The chemical problem at this site is a patch of hydrophobic side chains ringed by lysines and arginine: a binder has to cover the greasy part without burying those charges unpaired. The target was a FeoA-like domain protein, associated with ferrous iron transport, and the binder was an antibody Fv. All structures and binding outcomes here were computed, not measured.

Target: MEQSILSELAVKGDCKVLKIAGDRAIKKRLLEMGFVKGTEIYVEKVAPLGDPMELVLKGYHLSLRRDEAKHVFIEKL

Starting design: VH: QVQLVQSGAEVKKPGASVKVSCKASGYTFTINIINWVRQAPGQGLEWMGWIYLKLGNTNYAQKVQGRVTMTADTSTSTAYMDLRSLRSDDTAVYYCARNPLDEDSYFLISMHVWGQGTTVTVSS VL: DIVMTQTPLSLSVTPGQPASISCKSSQSLLNIFGENWLYWYLQKPGQPPQLLIYEASNRASGVPDRFSGSGSGTDFTLKISRVEAEDVGIYYCMQDTPTSATFGQGTKVEIK

A model of the two together, with the target as the first chain:
């Protein structure tokens, strides 16, 4: 389907994780936060200045800055 | 060496439930995805879903959606697959299988290490 | 779900001769990074499956170089340059996209 990066997904958008790019440190951090292949993500809201993004991963909420989210490649649902 | 050790064989009647365990052991468990795959007698392999042990999030195959629950106990590095409302065509060997744990291999290599299998027989 | 179709379903080979197995997917398995989400497994009699090939063409650790994978998109092939007695079993192709995983029907390889 439509492919994009998480940092560009609109509020109320849903997606699935395809892959993570970037150096080893960022990949490890994002994987440990739950951004594994096939994970569904919902963008709940963004802060007033457009950053950070407030996300819902299955079972929990997390805040992610766009400069981190740009490394998460997604398929829009 | 990473190993997956599964619980023993089960014999069940139609309508019952079965819960199979899969204990992971090895060097590092910061990222641990456990897949469940079954094989009916004389048949091919059928993927049932996966669970991310650290966080408990799951992805189920559509065919078993609604009848399966996959859970994890992170303190024991054990995954569980609970299949409910058993039918005779659920008779199969149930395998757990794990993806590699490192951030470079995870997105390239799929199921790599497999458990020994658990035979579940559903008969009246 | 993505349907995986293997041909042939059974293959009888004289020892030392080559074997070739075809796998076709109902949708492209090529991702935006130029990688194919296509895997080959061997299940020897009485054993769990073992990974042979990942990403269509890469041999897993410890797999002999007589095994090779090729193809892209929807058409994939596993070749065994010289079949040995230890290669008997059922070969499965598998797709593993973000949505789900599915296996082909399997190809039984046996010695003639």
């Amino acid at each position: 389907m439509e492919q994009s990066i998480l940092s560009e997904l609109a509020v109320k958008g849903d997606c699935k994780v395809l892959k993570i790019a970037g150096d080893r440190a960022i990949k490890k951090r994002l994987l440990e936060m739950g951004f594994v292949k096939g994970t569904e993500i919902y963008v709940e809201k963004v802060a007033p200045l457009g950053d950070p993004m407030e996300l819902v991963l299955k079972g929990y909420h997390l805040s992610l800055r766009r400069d981190e989210a740009k490394h998460v490649f997604i398929e829009k649902l | 060496q990473v190993q997956l050790v599964q619980s023993g064989a089960e014999v069940k009647k139609p309508g019952a439930s079965v819960k199979v365990s899969c204990k992971a052991s090895g060097y590092t468990f910061t990222i641990n995805i456990i897949n469940w795959v079954r094989q009916a007698p004389g048949q091919g392999l059928e993927w049932m879903g996966w669970i991310y042990l650290k966080l408990g999030n799951t992805n189920y195959a559509q065919k078993v959606q609604g009848r399966v629950t996959m859970t994890a106990d992170t303190s024991t590095s054990t995954a569980y697959m609970d299949l409910r409302s058993l039918r005779s065509d659920d008779t199969a060997v149930y395998y757990c299988a794990r993806n590699p744990l490192d951030e470079d291999s995870y997105f390239l290599i799929s199921m790599h290490v497999w458990g020994q299998g658990t035979t579940v027989t559903v008969s009246s | 779900d993505i349907v995986m179709t293997q041909t042939p379903l059974s293959l009888s080979v004289t020892p030392g001769q080559p074997a070739s197995i075809s796998c076709k997917s109902s949708q492209s398995l090529l991702n935006i990074f130029g990688e194919n989400w296509l895997y080959w497994y061997l299940q020897k009699p009485g054993q769990p499956p073992q990974l042979l090939i990942y990403e269509a063409s890469n041999r897993a650790s410890g797999v002999p170089d007589r095994f090779s994978g090729s193809g892209s998109g929807t058409d994939f092939t596993l070749k065994i340059s010289r079949v040995e007695a230890e290669d008997v079993g059922i070969y499965y192709c598998m797709q593993d996209t973000p949505t789900s995983a599915t296996f082909g029907q399997g190809t039984k390889v046996e010695i003639k």

Numbering is sequential along each chain. Binder residues are marked heavy or light, and unmarked ones belong to the target. Each round modified the template, meaning the best design so far.

In round 1, heavy Y52N was predicted to weaken binding. The CDR-H2 tyrosine had rested on V36 and hydrogen bonded to the backbone of L31, while the variant could not be placed reliably. Asparagine is probably too short to do both jobs. The template stayed.

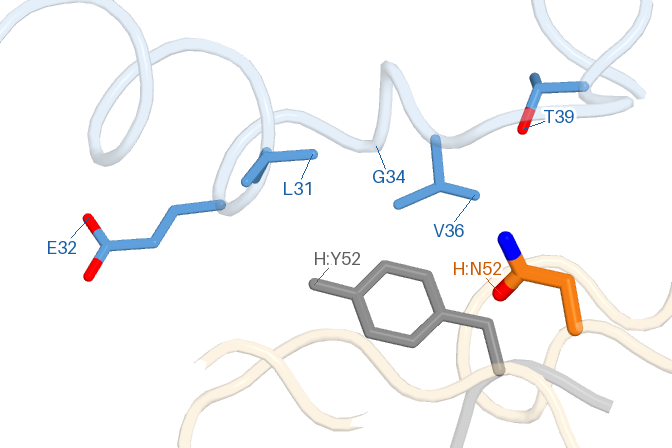
Heavy Y52N near L31, E32 and V36, with the old side chain gray, the new one orange and target residues blue. Only one of the repeated predictions is pictured each time, with dashes for its possible hydrogen bonds; only those that persist from model to model count as bonds in the text.

Engineered into the template in round 2, heavy N57S/E103L/Y106M with light F33R loosened predicted binding greatly and left the pose uncertain. Heavy E103 had paired with R24, heavy Y106 had covered L31, V36 and K37, and heavy N57 had touched K58. Light F33 had lain against K19 and F73, where arginine might be repelled by the lysine. No single culprit could be identified.

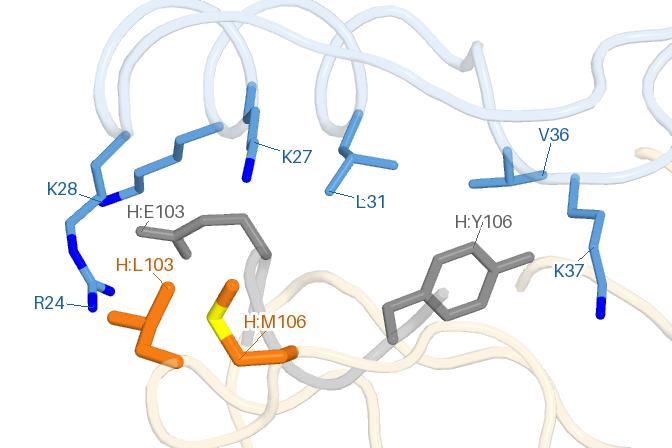
Heavy E103L/Y106M laid onto the earlier pose, near R24, K27, L31 and K37.

With heavy I31A/Y52F/Y106D and light T99Y in place, round 3 was predicted to engage the target far worse. No dependable pose emerged. Heavy I31, Y52 and Y106 had all met L31, so the set plausibly stripped that leucine of cover and hydrogen bonding nearby. Light T99 had only grazed K16 and E75.

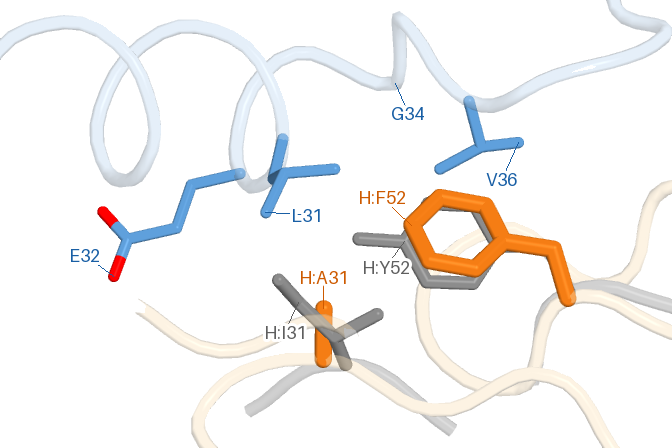
Heavy I31A/Y52F near L31, E32 and V36.

As for round 4, heavy I31V/Y52H/Y106F with light W37K, predicted binding suffered badly. The binding geometry was again unresolved. The heavy substitutions look conservative, but they removed the tyrosine hydroxyls from residues that had bonded to the backbones of L31 and K37. The new lysine also put positive charge near K37.

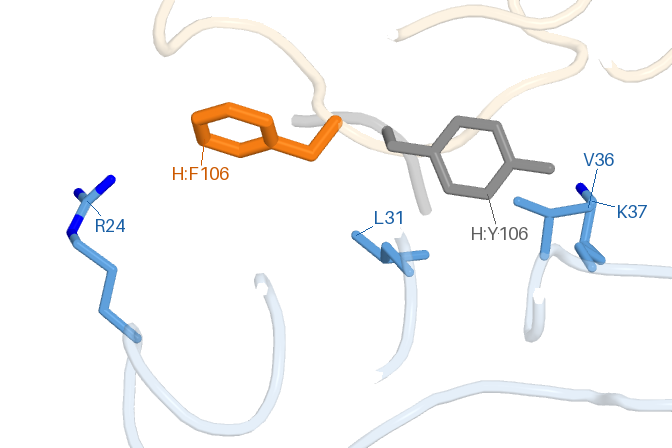
Heavy Y106F laid onto the earlier pose, near L31, V36 and K37.

Round 5 brought heavy I31L/Y52F/N57E and light P98D, and the target was expected to be held much more weakly. The model settled on no clear arrangement. Light P98, in CDR-L3, had sat against L18 and K37, and a carboxylate may be a poor neighbor for that leucine, though heavy Y52 had also lost its hydroxyl again.

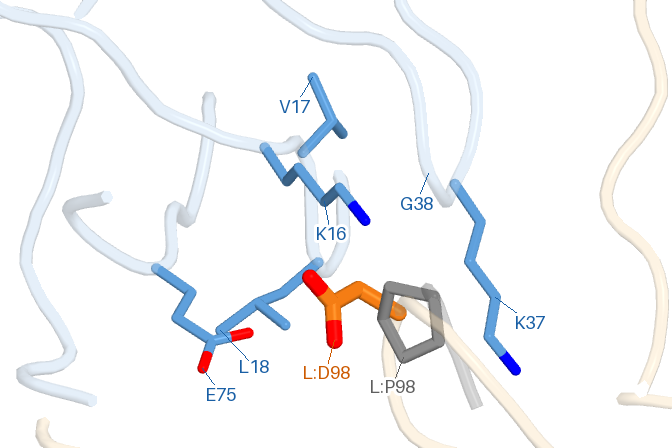
Light P98D near K16, L18, K37 and E75.

The verdict on round 6, heavy F107E, was greatly improved predicted binding. The CDR-H3 phenylalanine had lain among K19, I20, L31 and K37, whereas the glutamate formed a salt bridge with K27. Its neighbors shifted: heavy S105 gained a backbone hydrogen bond to K27, heavy Y106 reached R24, and heavy E103 gave up its packing along that helix. Charge pairing probably helped, but so might removing a bulky ring and letting the loop resettle. This became the template.

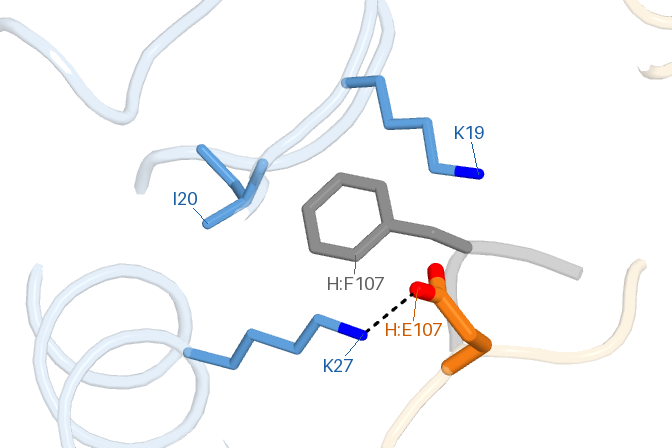
Heavy F107E near K19, I20 and K27, with the old binder laid onto the new pose.

When heavy N57S/T58S and light F33L/E35Q were applied in round 7, modelled binding weakened sharply. The serines both reached K58, and light L33 kept the ring's contacts with K19 and F73. Light Q35, however, could only lean on K19 where the glutamate had formed a salt bridge. That is a plausible cost, though heavy L55 also lost touch with Y60.

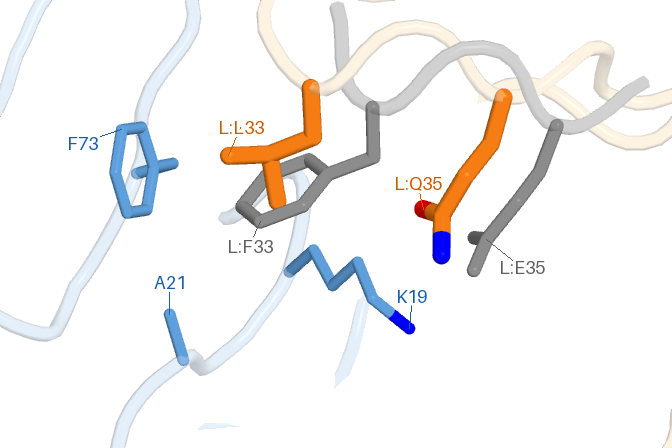
Light F33L/E35Q near K19, A21 and F73.

Introduced alone in round 8, light I32L loosened predicted binding. Either isomer lay against Q3 and F73, so local contacts did not explain it. Farther away, heavy E103 lost its salt bridge with R24 and light P98 left K16, suggesting a small shift in pose.

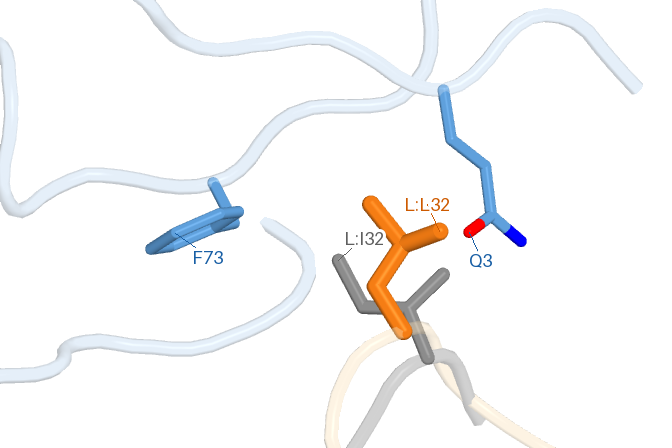
Light I32L beside Q3 and F73.

With heavy T30Y/W50Q and light F33L/Y39E, round 9 was predicted to engage the target far less well than the template. Heavy W50 had covered V36 and G38, and the glutamine traded that for a hydrogen bond to the K37 backbone. Heavy I31 also came off L31, while neither heavy Y30 nor light E39 found a lasting partner. Lost hydrophobic cover seems the likeliest explanation.

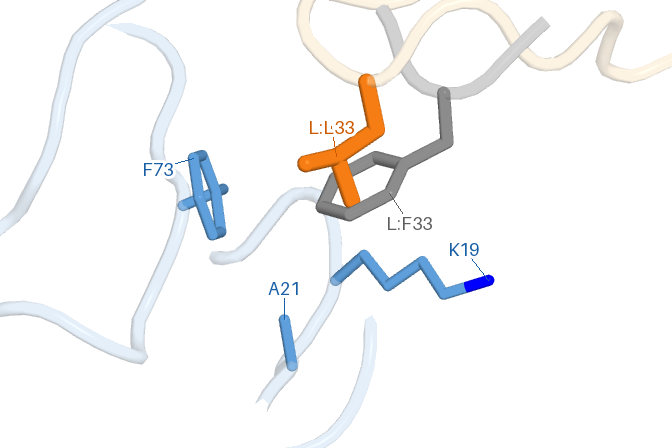
Light F33L near K19, A21 and F73.

In the case of round 10, heavy L101Y, predicted binding suffered. The tyrosine settled against L31, which the leucine had only brushed. But heavy Y52 left V36 while gaining a bond to the E32 backbone, heavy S105 lost its bond to K27, and heavy Y106 left K28. In this setting the larger ring apparently disturbed its neighbors.

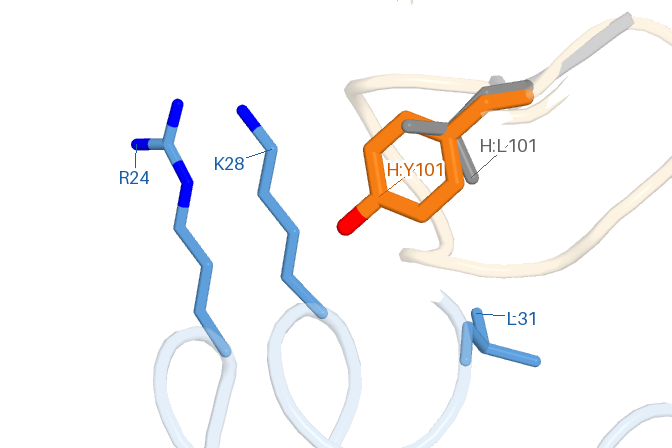
Heavy L101Y near R24, K28 and L31.

Round 11 combined heavy L101Y with light N31T/F33L/W37M, and the target was expected to be held more tightly. Heavy Y101 again met L31. In CDR-L1, light T31 gained contact with L18, light M37 turned to L18 where the tryptophan had touched K37, and light L33 stayed on K19 and F73. Light I32 added a backbone hydrogen bond to Q3, although salt bridges to R24 and K37 disappeared. Since heavy L101Y had lost ground alone, the light substitutions evidently mattered, perhaps by covering L18 or making room. All four were carried forward.

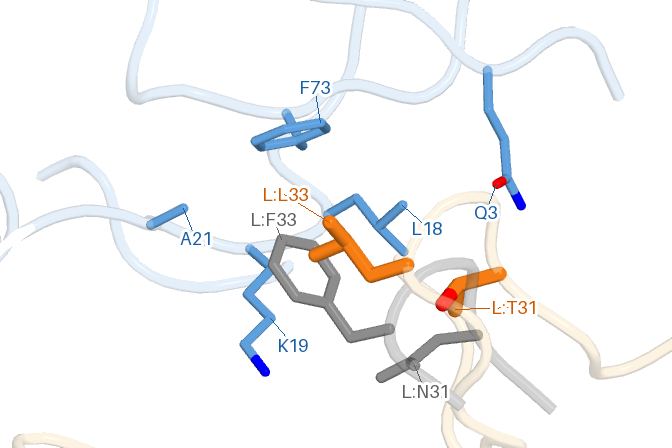
Light N31T/F33L near L18, K19 and F73.

The computed verdict on round 12, heavy N57I/D104E/Y106H with light P98L, was much reduced binding. Light P98 had fitted along K16, V17, L18, K37 and E75, and leucine missed V17 and K37. Light M37 also left L18. Heavy H106 kept the tyrosine's partners, heavy E104 had none, and heavy I57 settled on T39 and K58. A poorer fit to the L18 strand may have contributed.

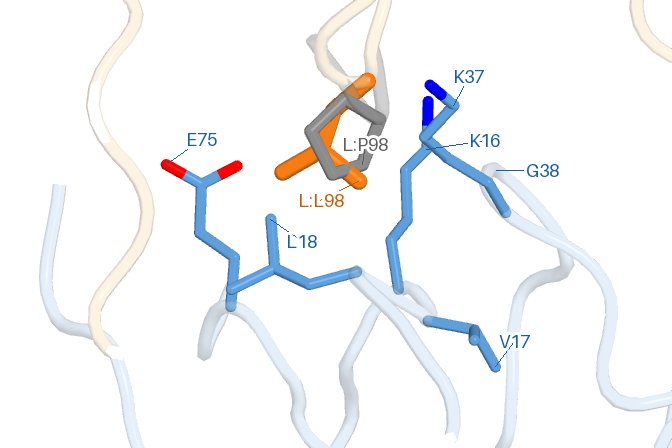
Light P98L near K16, V17, L18 and K37.

Applying heavy T30E/N57S and light T97W/P98V in round 13 weakened modelled binding. Light W97 reached Q3 and L18 and hydrogen bonded to E75, but light V98 retained only K16 and E75, and light M37 again left L18. Heavy T30 had hydrogen bonded to E32, which would tend to repel the incoming glutamate. The tryptophan's gains apparently did not cover these losses.

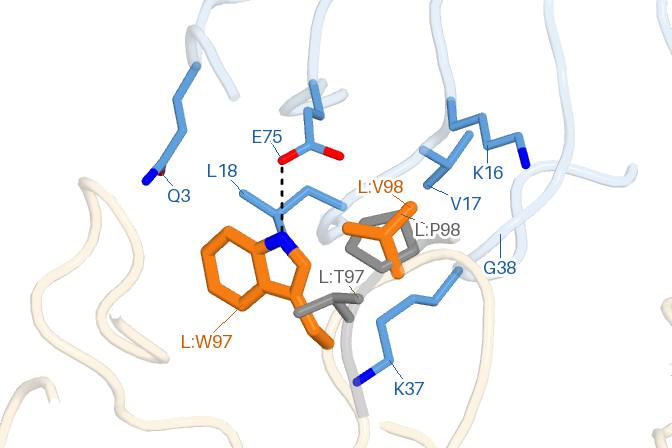
Light T97W/P98V near Q3, K16, L18 and E75.

Built into the template in round 14, heavy N57L/S105T/H112D with light I32L tightened predicted binding. Heavy L57 lay against G34 and K58, where asparagine had made only glancing contacts. Heavy T105 and light L32 preserved their predecessors' interactions, and heavy D112 stayed clear of the target. Light L30 gained a backbone hydrogen bond to Q3, and light T99 bonded to E75. The heavy leucine is a tempting explanation, but it was never isolated. This set became the template.

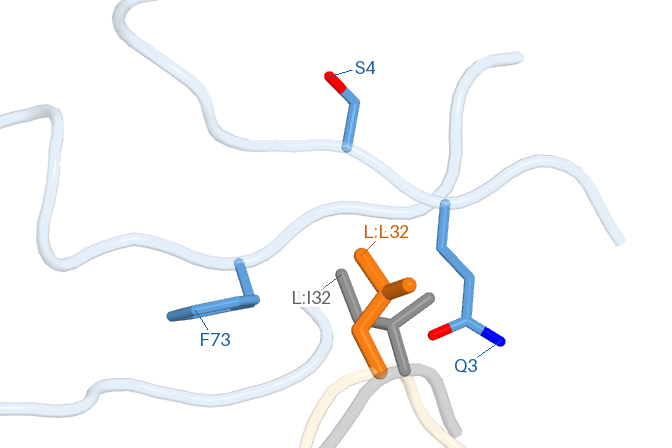
Light I32L beside Q3, S4 and F73.

With heavy T58Y/Y101W and light D96Q/T99A, round 15 was predicted to engage the target far worse. No trustworthy pose was found. Every replaced residue had been hydrogen bonding: heavy T58 to K58, heavy Y101 and light D96 to K37, and light T99 to E75. Tryptophan may also have been too large for the tyrosine's place against L31 and V36.

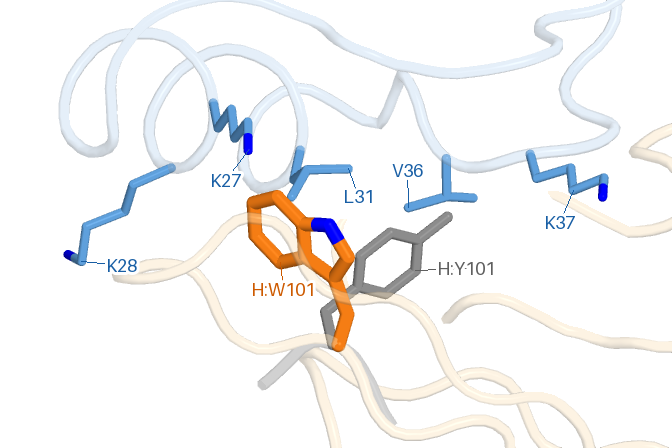
Heavy Y101W laid onto the earlier pose, near L31, V36 and K37.

As for round 16, heavy E107I with light L30Y/T31D/L32I, predicted binding was essentially unaffected. Heavy E107 had been pairing with K19 and K27, whereas isoleucine made no stable contact. Light D31 took over K19 as light E35 lost it, and light Y30 and I32 kept their backbone bonds to Q3. The heavy glutamate was therefore dispensable here, possibly because the aspartate compensated. The template was retained.

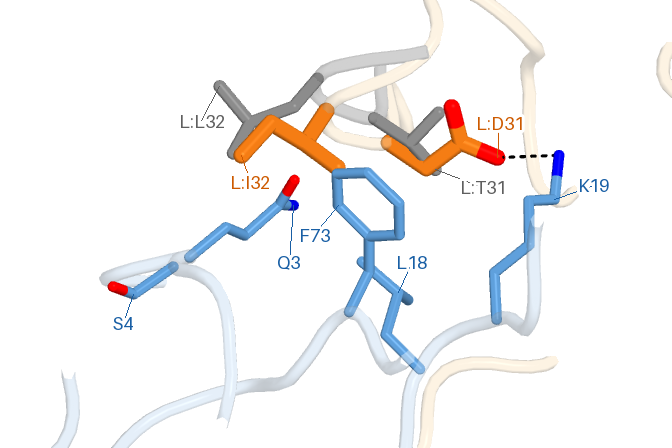
Light T31D/L32I near Q3, L18, K19 and F73.

The best design was that of round 14, carrying heavy N57L/L101Y/S105T/F107E/H112D and light N31T/I32L/F33L/W37M. It had a confidently modelled interface and far better predicted binding than the start.

Final design: VH: QVQLVQSGAEVKKPGASVKVSCKASGYTFTINIINWVRQAPGQGLEWMGWIYLKLGLTNYAQKVQGRVTMTADTSTSTAYMDLRSLRSDDTAVYYCARNPYDEDTYELISMDVWGQGTTVTVSS VL: DIVMTQTPLSLSVTPGQPASISCKSSQSLLTLLGENMLYWYLQKPGQPPQLLIYEASNRASGVPDRFSGSGSGTDFTLKISRVEAEDVGIYYCMQDTPTSATFGQGTKVEIK

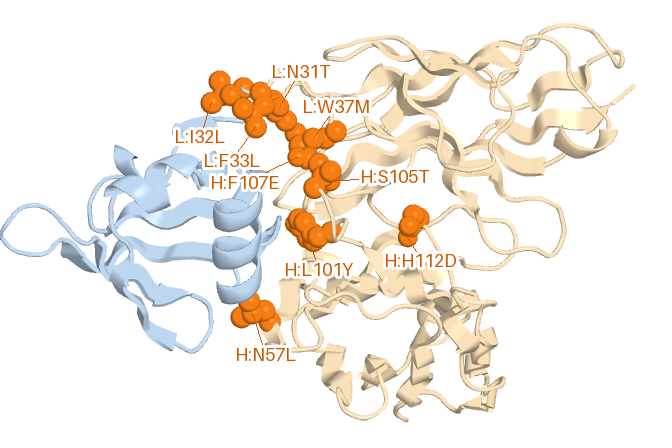
The final complex, target pale blue and binder pale orange, with side chains that differ from the start as orange spheres.

The predictions favored covering L31 and V36 with hydrophobic and aromatic residues: heavy I31, I33, W50, Y52, Y101 and Y106, with heavy Y52 and Y101 also bonding to the target backbone. Around the rim they favored acids near K19 and K27, supplied by heavy E107 and light E35, with some freedom over where the charge sat. On the strands they favored moderately sized side chains, with light T31, M37 and P98 over L18 and light L32 and L33 against F73.

They disfavored phenylalanine at heavy 107 and asparagine at heavy 52. Every variant replacing heavy W50, heavy Y106 or light P98 also fared worse, as did those adding positive charge to CDR-L1, though always alongside other changes. Heavy L101Y and light I32L each lost alone yet belonged to winning sets, so such substitutions are best judged with their neighbors.